Researcher: This site poses a mixed chemical problem. Greasy side chains and a tyrosine ask to be covered, but acidic and basic residues sit among them, and exposed backbone groups want hydrogen-bonding partners. The target is the G2/mitotic-specific cyclin C13-1 from lamiids, and the binder is a three-helix miniprotein.

Target sequence: MEADVLKSLKFEMGNPTMKTFLRKLTQIAQEDYESTSEQLEFLGGYLAELSLLDYGCVKFLPSLVAASVIFLSRFTLRPQLHPWNSALQRHSGYRAADLKECVCILHDLQTSRRGSALVAVREKYKQQKFKCVSTLSTPSEVPESFFEDIKDH

Starting binder sequence: SREAQTTYMYSLKLEVLADLFDWVLEKFEEAGGDEEERAFANYRMSELFNALKEFIERAKGSSSPGMQALARIGEELLEYYRSKQ

A model of the two together, with the target as the first chain:
Amino acid sequence: MEADVLKSLKFEMGNPTMKTFLRKLTQIAQEDYESTSEQLEFLGGYLAELSLLDYGCVKFLPSLVAASVIFLSRFTLRPQLHPWNSALQRHSGYRAADLKECVCILHDLQTSRRGSALVAVREKYKQQKFKCVSTLSTPSEVPESFFEDIKDH
Amino acid sequence: SREAQTTYMYSLKLEVLADLFDWVLEKFEEAGGDEEERAFANYRMSELFNALKEFIERAKGSSSPGMQALARIGEELLEYYRSKQ
């Protein structure tokens, strides 16, 4: 029965998961973004759902996808600031350069350059309970310098 | 392992699809008699059915027992959501 199937899926989601990596990194990422902390959380959820519905993201480790979602979320909210820092690198285990391929795929999904797969995801995150984060504009390109190593920590 | 990682990522995809189906069904019921809102909801349901069918086909394409199990769960969800229309 359908309830048993849904219960089984949710029960299996309780172990170390992409959600766990995302929740951990979101807390760290919010410390610099206090005035936009709810937007960061909801935008992370939106971009994560976009990634999960794209079959090109299956090749990445869940932790790398989670880190890439946070990178792009921070870039979207403050595009003039470098979205990665030493705390995020330390807690995720990824340098900004490690995230480039995944972030570029996510950015193509966000800007509709990579197949307009499911309108339902965009419409879900247009709701005010998610701060309408699917309607946020983002620059058409992520500066190459944002994927380069930073000597300042 | 790579096989376990792929199966795990597919289980997350299936969870997201199920959540989207539930959300669209809720919007369809909220539309009541409004023909334009129901047409939009029906289009979104069709989009989700196509996405779930693709999921099932890709999962069936793997010899992995975990992927085969996810394909069977996907088929049960497909039948469940068809019964809701």
């Amino acid at each position: 029965m359908e309830a048993d199937v849904l219960k089984s899926l949710k029960f299996e989601m309780g172990n170390p998961t992409m959600k766990t990596f995302l929740r951990k990194l979101t807390q760290i990422a919010q410390e610099d973004y206090e005035s936009t902390s709810e937007q960061l959380e909801f935008l992370g959820g939106y971009l994560a759902e976009l990634s999960l519905l794209d079959y090109g993201c299956v090749k990445f480790l869940p932790s790398l996808v989670a880190a890439s979602v946070i990178f792009l979320s921070r870039f979207t909210l403050r595009p003039q600031l470098h979205p990665w820092n030493s705390a995020l690198q330390r807690h995720s285990g990824y340098r900004a350069a490690d995230l480039k391929e995944c972030v570029c795929i996510l950015h193509d999904l966000q800007t509709s350059r990579r197949g307009s797969a499911l309108v339902a995801v965009r419409e879900k995150y247009k709701q005010q309970k998610f701060k309408c984060v699917s309607t946020l504009s983002t620059p058409s390109e992520v500066p190459e310098s944002f994927f380069e190593d930073i000597k300042d920590h | 392992s790579r096989e376990a990682q792929t199966t795990y990522m597919y289980s997350l995809k299936l969870e997201v699809l199920a959540d989207l189906f539930d959300w669209v069904l809720e919007k369809f019921e909220e539309a009541g008699g409004d023909e334009e809102e129901r047409a939009f909801a029906n289009y979104r349901m069709s989009e989700l059915f196509n996405a779930l069918k693709e999921f099932i086909e890709r999962a069936k394409g793997s010899s992995s027992p975990g992927m085969q199990a996810l394909a069977r769960i996907g088929e049960e969800l497909l039948e469940y959501y068809r019964s809701k229309q």

How does the starting binder meet this surface?

Modeller: Mostly through helix 1. Its Y8, M9, Y10, K13, V16 and L17 run along the target's L52 to P62 stretch, while L20 and W23 reach the target's A120 to Q127. Helix 2 covers the target's S116 to E123 region and Y55, and helix 3 touches the target's N-terminal end near V5. Everything here, the structures as well as the effects on binding, is calculated and not measured in an experiment.

Researcher: The first step is S11G. Binder S11, on helix 1, touches target M13. What does removing its side chain do?

Modeller: Predicted binding is unchanged, so the starting design stays the current lead. G11 has almost no contact left with M13. The likely reason is that serine's small side chain contributed little there.

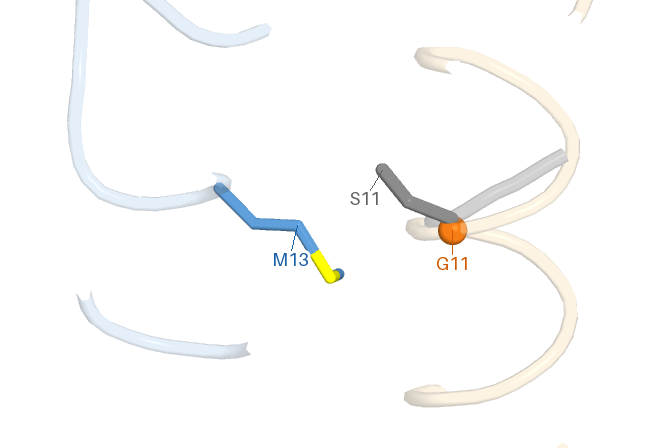
Close-up of S11G, with the target's M13 in blue, the old side chain in gray and the new one in orange. Dashes in these pictures mark polar contacts in a single prediction; a bond that most other predictions lack is treated as absent in the text.

Researcher: Next is E54N. Binder E54, on helix 2, lies against target Y55. Does a shorter, uncharged side chain matter?

Modeller: It is predicted to be harmless, and the current lead stands. N54 mostly loses touch with Y55, which suggests that the glutamate's contact with the ring was worth little.

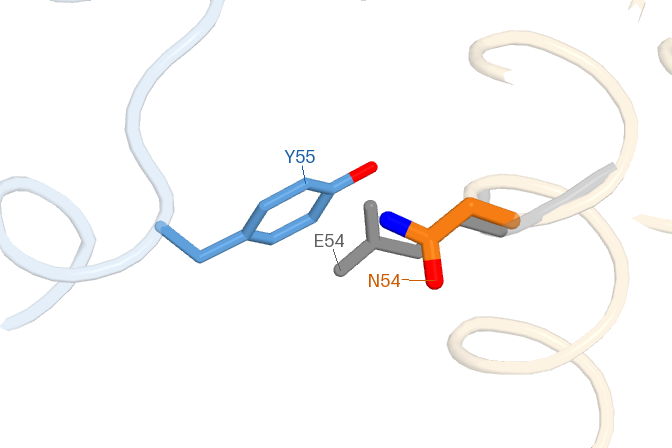
Close-up of E54N beside the target's Y55.

Researcher: E47M is also on helix 2. Binder E47 rests on target L118 and V119, and its side chain hydrogen-bonds to the backbone of V119. Could a greasy methionine do better?

Modeller: Predicted binding is much weaker, so E47 stays. M47 touches S116 and V119 but cannot replace the glutamate's hydrogen bond, a probable part of the cost. Binder Q5 also loses its hydrogen bond to the backbone of target F60.

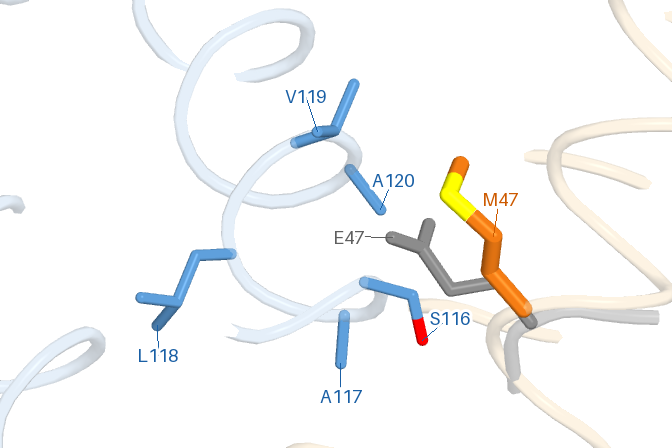
Close-up of E47M, with target residues S116, A117, L118, V119 and A120.

Researcher: The next step is V16H, in the middle of helix 1. Binder V16 nestles against target E49, L52 and L53. What happens with a polar ring?

Modeller: This one is computed to be strongly unfavorable, and V16 is kept. H16 still reaches all those residues and even gains a hydrogen bond to the backbone of E49. The probable trouble is a polar side chain set against two leucines.

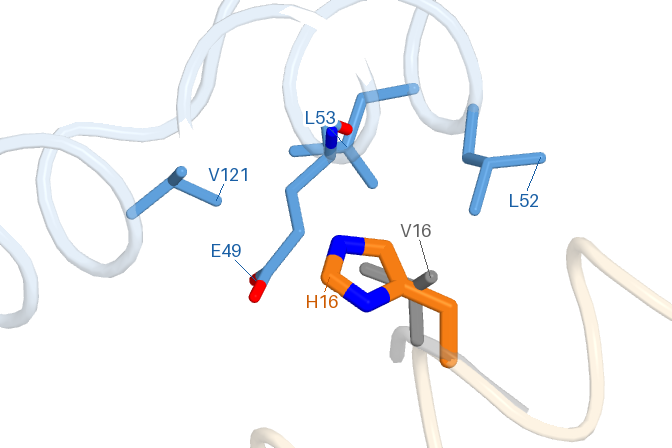
Close-up of V16H, with target residues E49, L52, L53 and V121.

Researcher: Now Q5N, near the start of helix 1. Binder Q5 hydrogen-bonds to the backbone of target F60 and touches L61 and P62. Asparagine has the same amide on a shorter arm.

Modeller: Predicted affinity is higher, and Q5N is carried forward in the new current lead. N5 hydrogen-bonds to the backbone of both V58 and F60 and still touches L61, though it leaves P62. The added hydrogen bond may explain the gain.

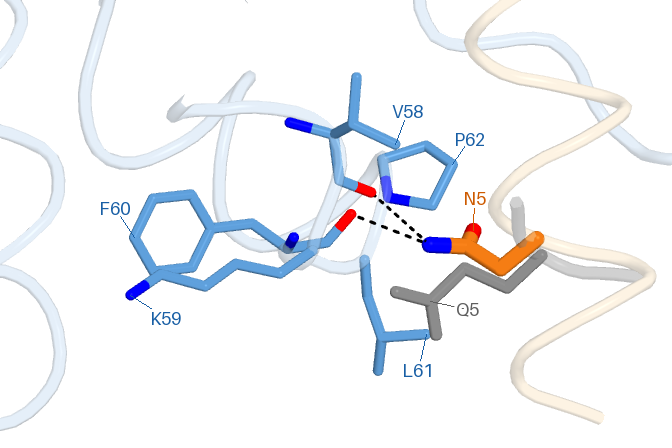
Close-up of Q5N, with target residues V58, K59, F60, L61 and P62.

Researcher: With N5 in place, position 54 comes up again as E54I. What does a greasy side chain do against target Y55?

Modeller: Predicted binding is unchanged, and the current lead keeps E54. I54 holds the contact with Y55. Like asparagine before it, isoleucine suggests that this position is tolerant.

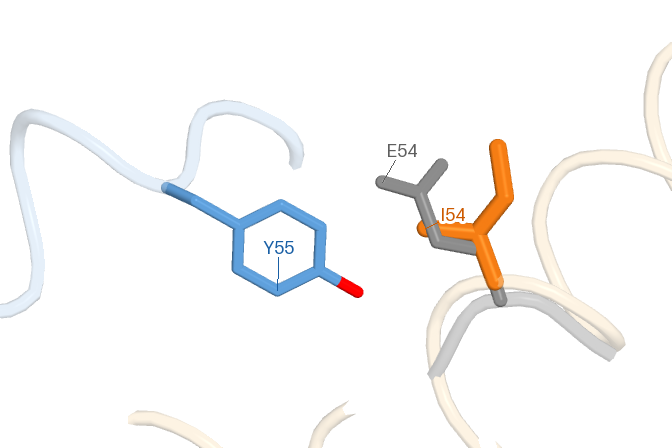
Close-up of E54I beside the target's Y55.

Researcher: The next step pairs K13R with Y80I. Binder K13, on helix 1, touches target L52 and Y55 and hydrogen-bonds to the backbone of L52 and D54. Binder Y80, on helix 3, touches target E2.

Modeller: Together they are predicted to be harmful, so neither is adopted. That is not what the contacts suggest: R13 keeps those hydrogen bonds, adds one to Y55 and also touches L53 and D54, while I80 still meets E2. The contacts don't explain the loss, and the pair can't be split.

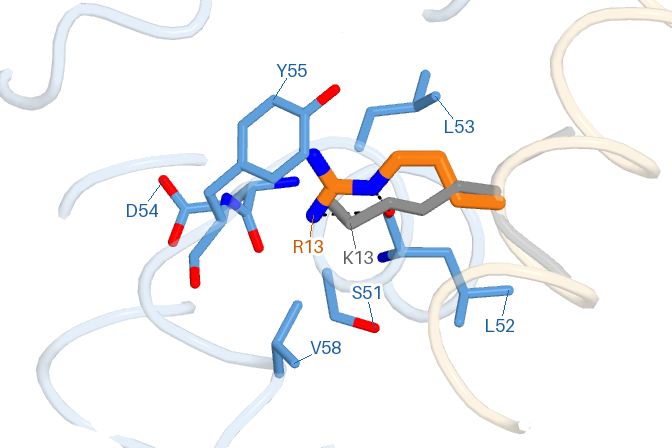
Close-up of K13R, with target residues S51, L52, L53, D54, Y55 and V58.

Researcher: L70K is on helix 3, where binder L70 touches target L9. Can a lysine work in its place?

Modeller: Yes, it is predicted to be harmless, though no improvement, so L70 remains in the current lead. K70 gives up L9 and forms a salt bridge with target E12. One attraction may roughly offset the other.

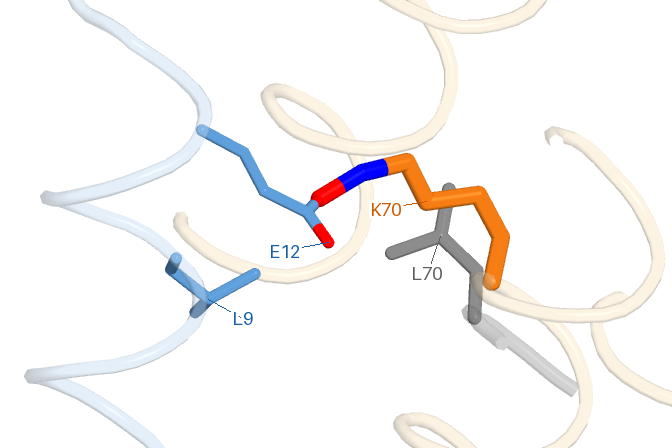
Close-up of L70K, with target residues L9 and E12.

Researcher: L12A trims a leucine on helix 1 that sits against target L52. How much does its bulk matter?

Modeller: Enough that predicted binding is weaker, and L12 stays. A12 still touches L52, but it is smaller and probably covers less of that greasy surface.

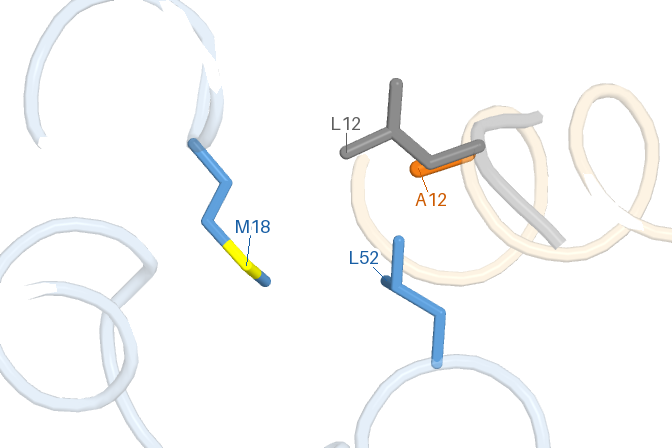
Close-up of L12A, with target residues M18 and L52.

Researcher: The next step joins N5I and A18F, both on helix 1. N5 makes the hydrogen bonds to the backbone of target V58 and F60, while binder A18 has only a marginal contact with target L6.

Modeller: Predicted affinity is much lower, and the current lead is unchanged. F18 gains contacts with E2 and L6, but I5 has no polar group, loses both hydrogen bonds and touches only P62. That loss is a plausible cause, although A18F could share the blame.

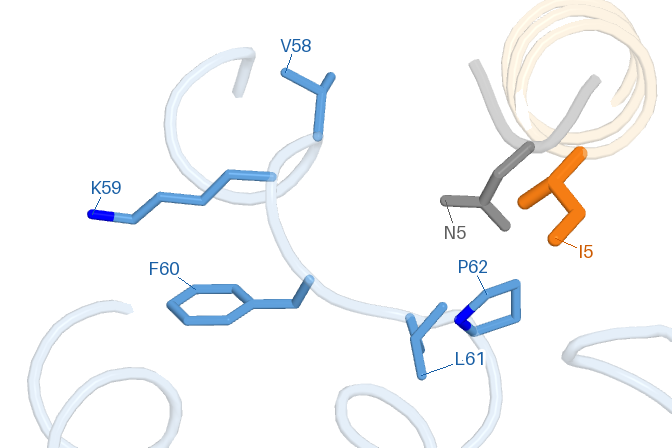
Close-up of N5I, with target residues V58, K59, F60, L61 and P62.

Researcher: Position 54 returns as E54K, together with E76N. Binder E54 touches target Y55, and binder E76, on helix 3, has no lasting contact with the target.

Modeller: As a pair they are computed to be unfavorable, so both glutamates stay. K54 still touches Y55, and N76 remains without a steady contact. The contacts give no clear reason, and nothing shows which substitution is responsible.

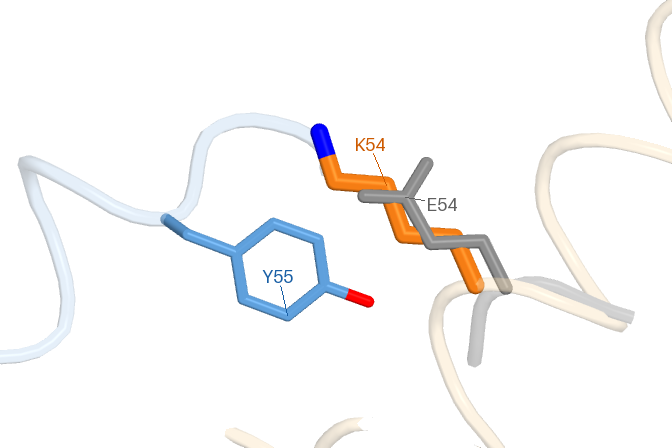
Close-up of E54K beside the target's Y55.

Researcher: Now S11L plus R58W. Binder S11 is the small residue near target M13, and binder R58, on helix 2, lies against target Y55. Do two large greasy side chains help?

Modeller: No, predicted binding is far weaker, and S11 and R58 are retained. The model can't place this variant on the target with any confidence, so its contacts can't be read. Added bulk may be the problem, but either residue could be at fault.

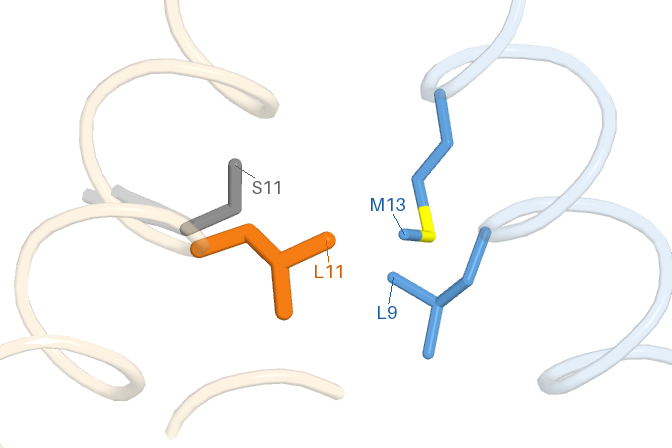
Close-up of S11L, with target residues L9 and M13.

Researcher: K13R appears again, this time with L14V. Binder L14, on helix 1, touches target L6. Does the different partner change the result?

Modeller: The result is again negative: predicted binding is reduced, and the current lead holds. R13 keeps its hydrogen bonds to the backbone of L52 and D54 and gains one to that of L53, while V14 still touches L6. As before, the contacts don't account for the loss.

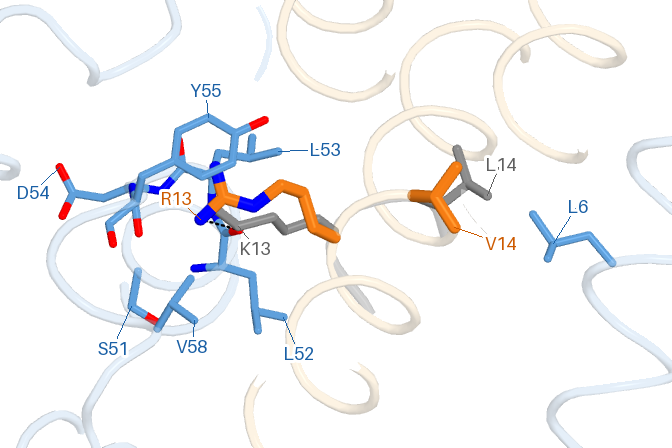
Close-up of K13R and L14V, with target residues L6, S51, L52, L53, D54, Y55 and V58.

Researcher: F40R is on helix 2, where binder F40 touches target E123. Would a positive charge suit that acid better?

Modeller: Predicted binding is unchanged, so F40 stays. R40 forms a salt bridge with E123, and neighboring R44 forms one too, but binder E47 loses its contact with V119. Those changes may cancel out.

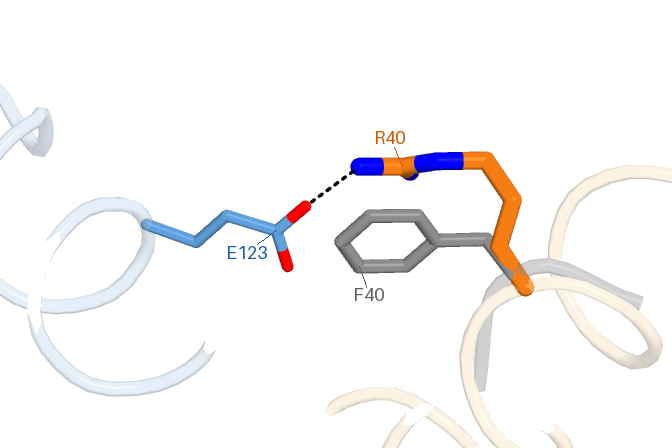
Close-up of F40R beside the target's E123.

Researcher: The next step combines K13M and R44L. K13 has its hydrogen bonds and its contacts with target L52 and Y55. Binder R44, on helix 2, lies against target V119 and A120. Both substitutions remove a positive charge.

Modeller: Predicted binding is stronger, and both are carried forward with N5. M13 gives up the hydrogen bonds but touches L53 as well as L52 and Y55, while L44 keeps V119 and A120. Uncharged side chains probably suit these largely greasy patches better, though the pair doesn't reveal how much each adds.

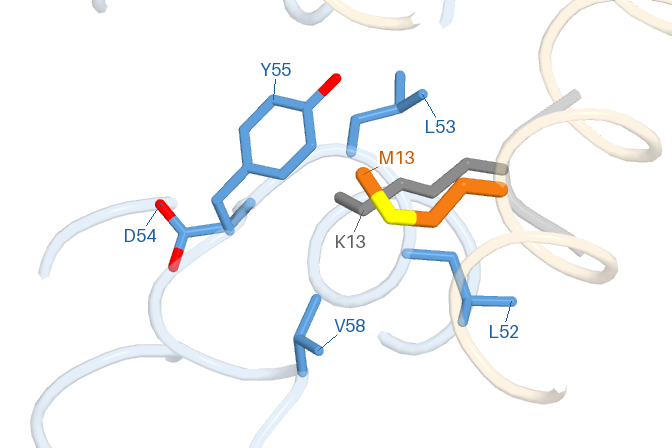
Close-up of K13M, with target residues L52, L53, D54, Y55 and V58.

Researcher: Against that lead comes T6Y plus L48F. Binder T6, on helix 1, touches target V58, and binder L48, on helix 2, touches target A117. Both side chains grow and gain a ring.

Modeller: Predicted affinity is much lower, so neither is kept. Y6 still touches V58, but F48 loses A117, N5 loses its hydrogen bond to the backbone of V58, and binder E15 loses its salt bridge with target K10. The larger side chains may disturb the fit, but their effects can't be separated.

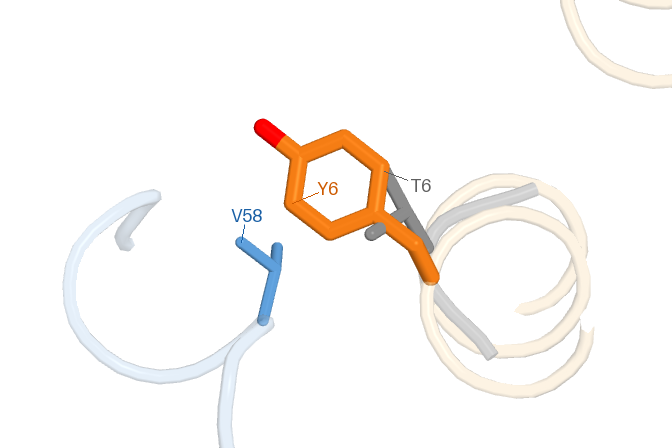
Close-up of T6Y beside the target's V58.

Researcher: Which design is best overall, then?

Modeller: The starting design with Q5N, K13M and R44L. Its predicted binding is far stronger than the start's, and its modelled interface is confident.

Final binder sequence: SREANTTYMYSLMLEVLADLFDWVLEKFEEAGGDEEERAFANYLMSELFNALKEFIERAKGSSSPGMQALARIGEELLEYYRSKQ

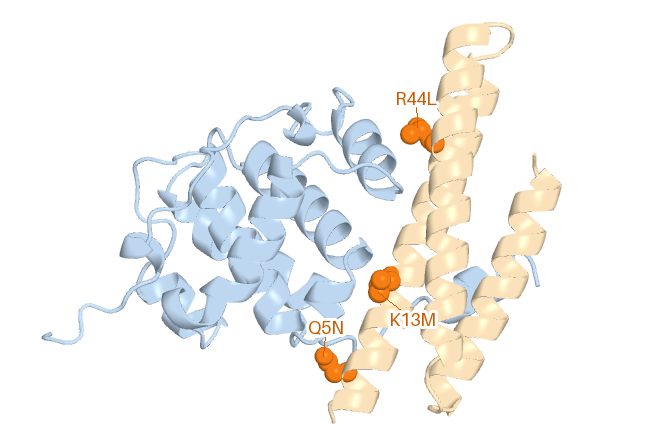
The whole final complex, with the target in pale blue, the binder in pale orange and the side chains that differ from the start as orange spheres.

Researcher: What does this target want from a binder?

Modeller: The predictions favor a largely greasy helix 1 with a polar residue at its start. Position 5 suits a short amide that can hydrogen-bond to the backbone of target V58 and F60; isoleucine there did badly, though alongside A18F. Position 12 needs leucine's bulk against L52, and position 16 favors valine over histidine beside L52 and L53. At position 13, methionine did well with R44L, while arginine was in two losing pairs, so a greasy side chain looks the better choice.

On helix 2, leucine at 44 suits V119 and A120, with the same doubt about its share of the gain. Glutamate at 47 is preferred to methionine. Some positions are forgiving: 11 accepts glycine, 40 arginine, 70 lysine, and 54 asparagine or isoleucine.

What to avoid is polarity against the leucines and the loss of hydrogen bonds to the target's backbone. Extra bulk at 6, 11, 48 or 58 also calls for caution, since it was tried only in pairs that did badly. More contacts alone are no guarantee, as arginine at 13 shows.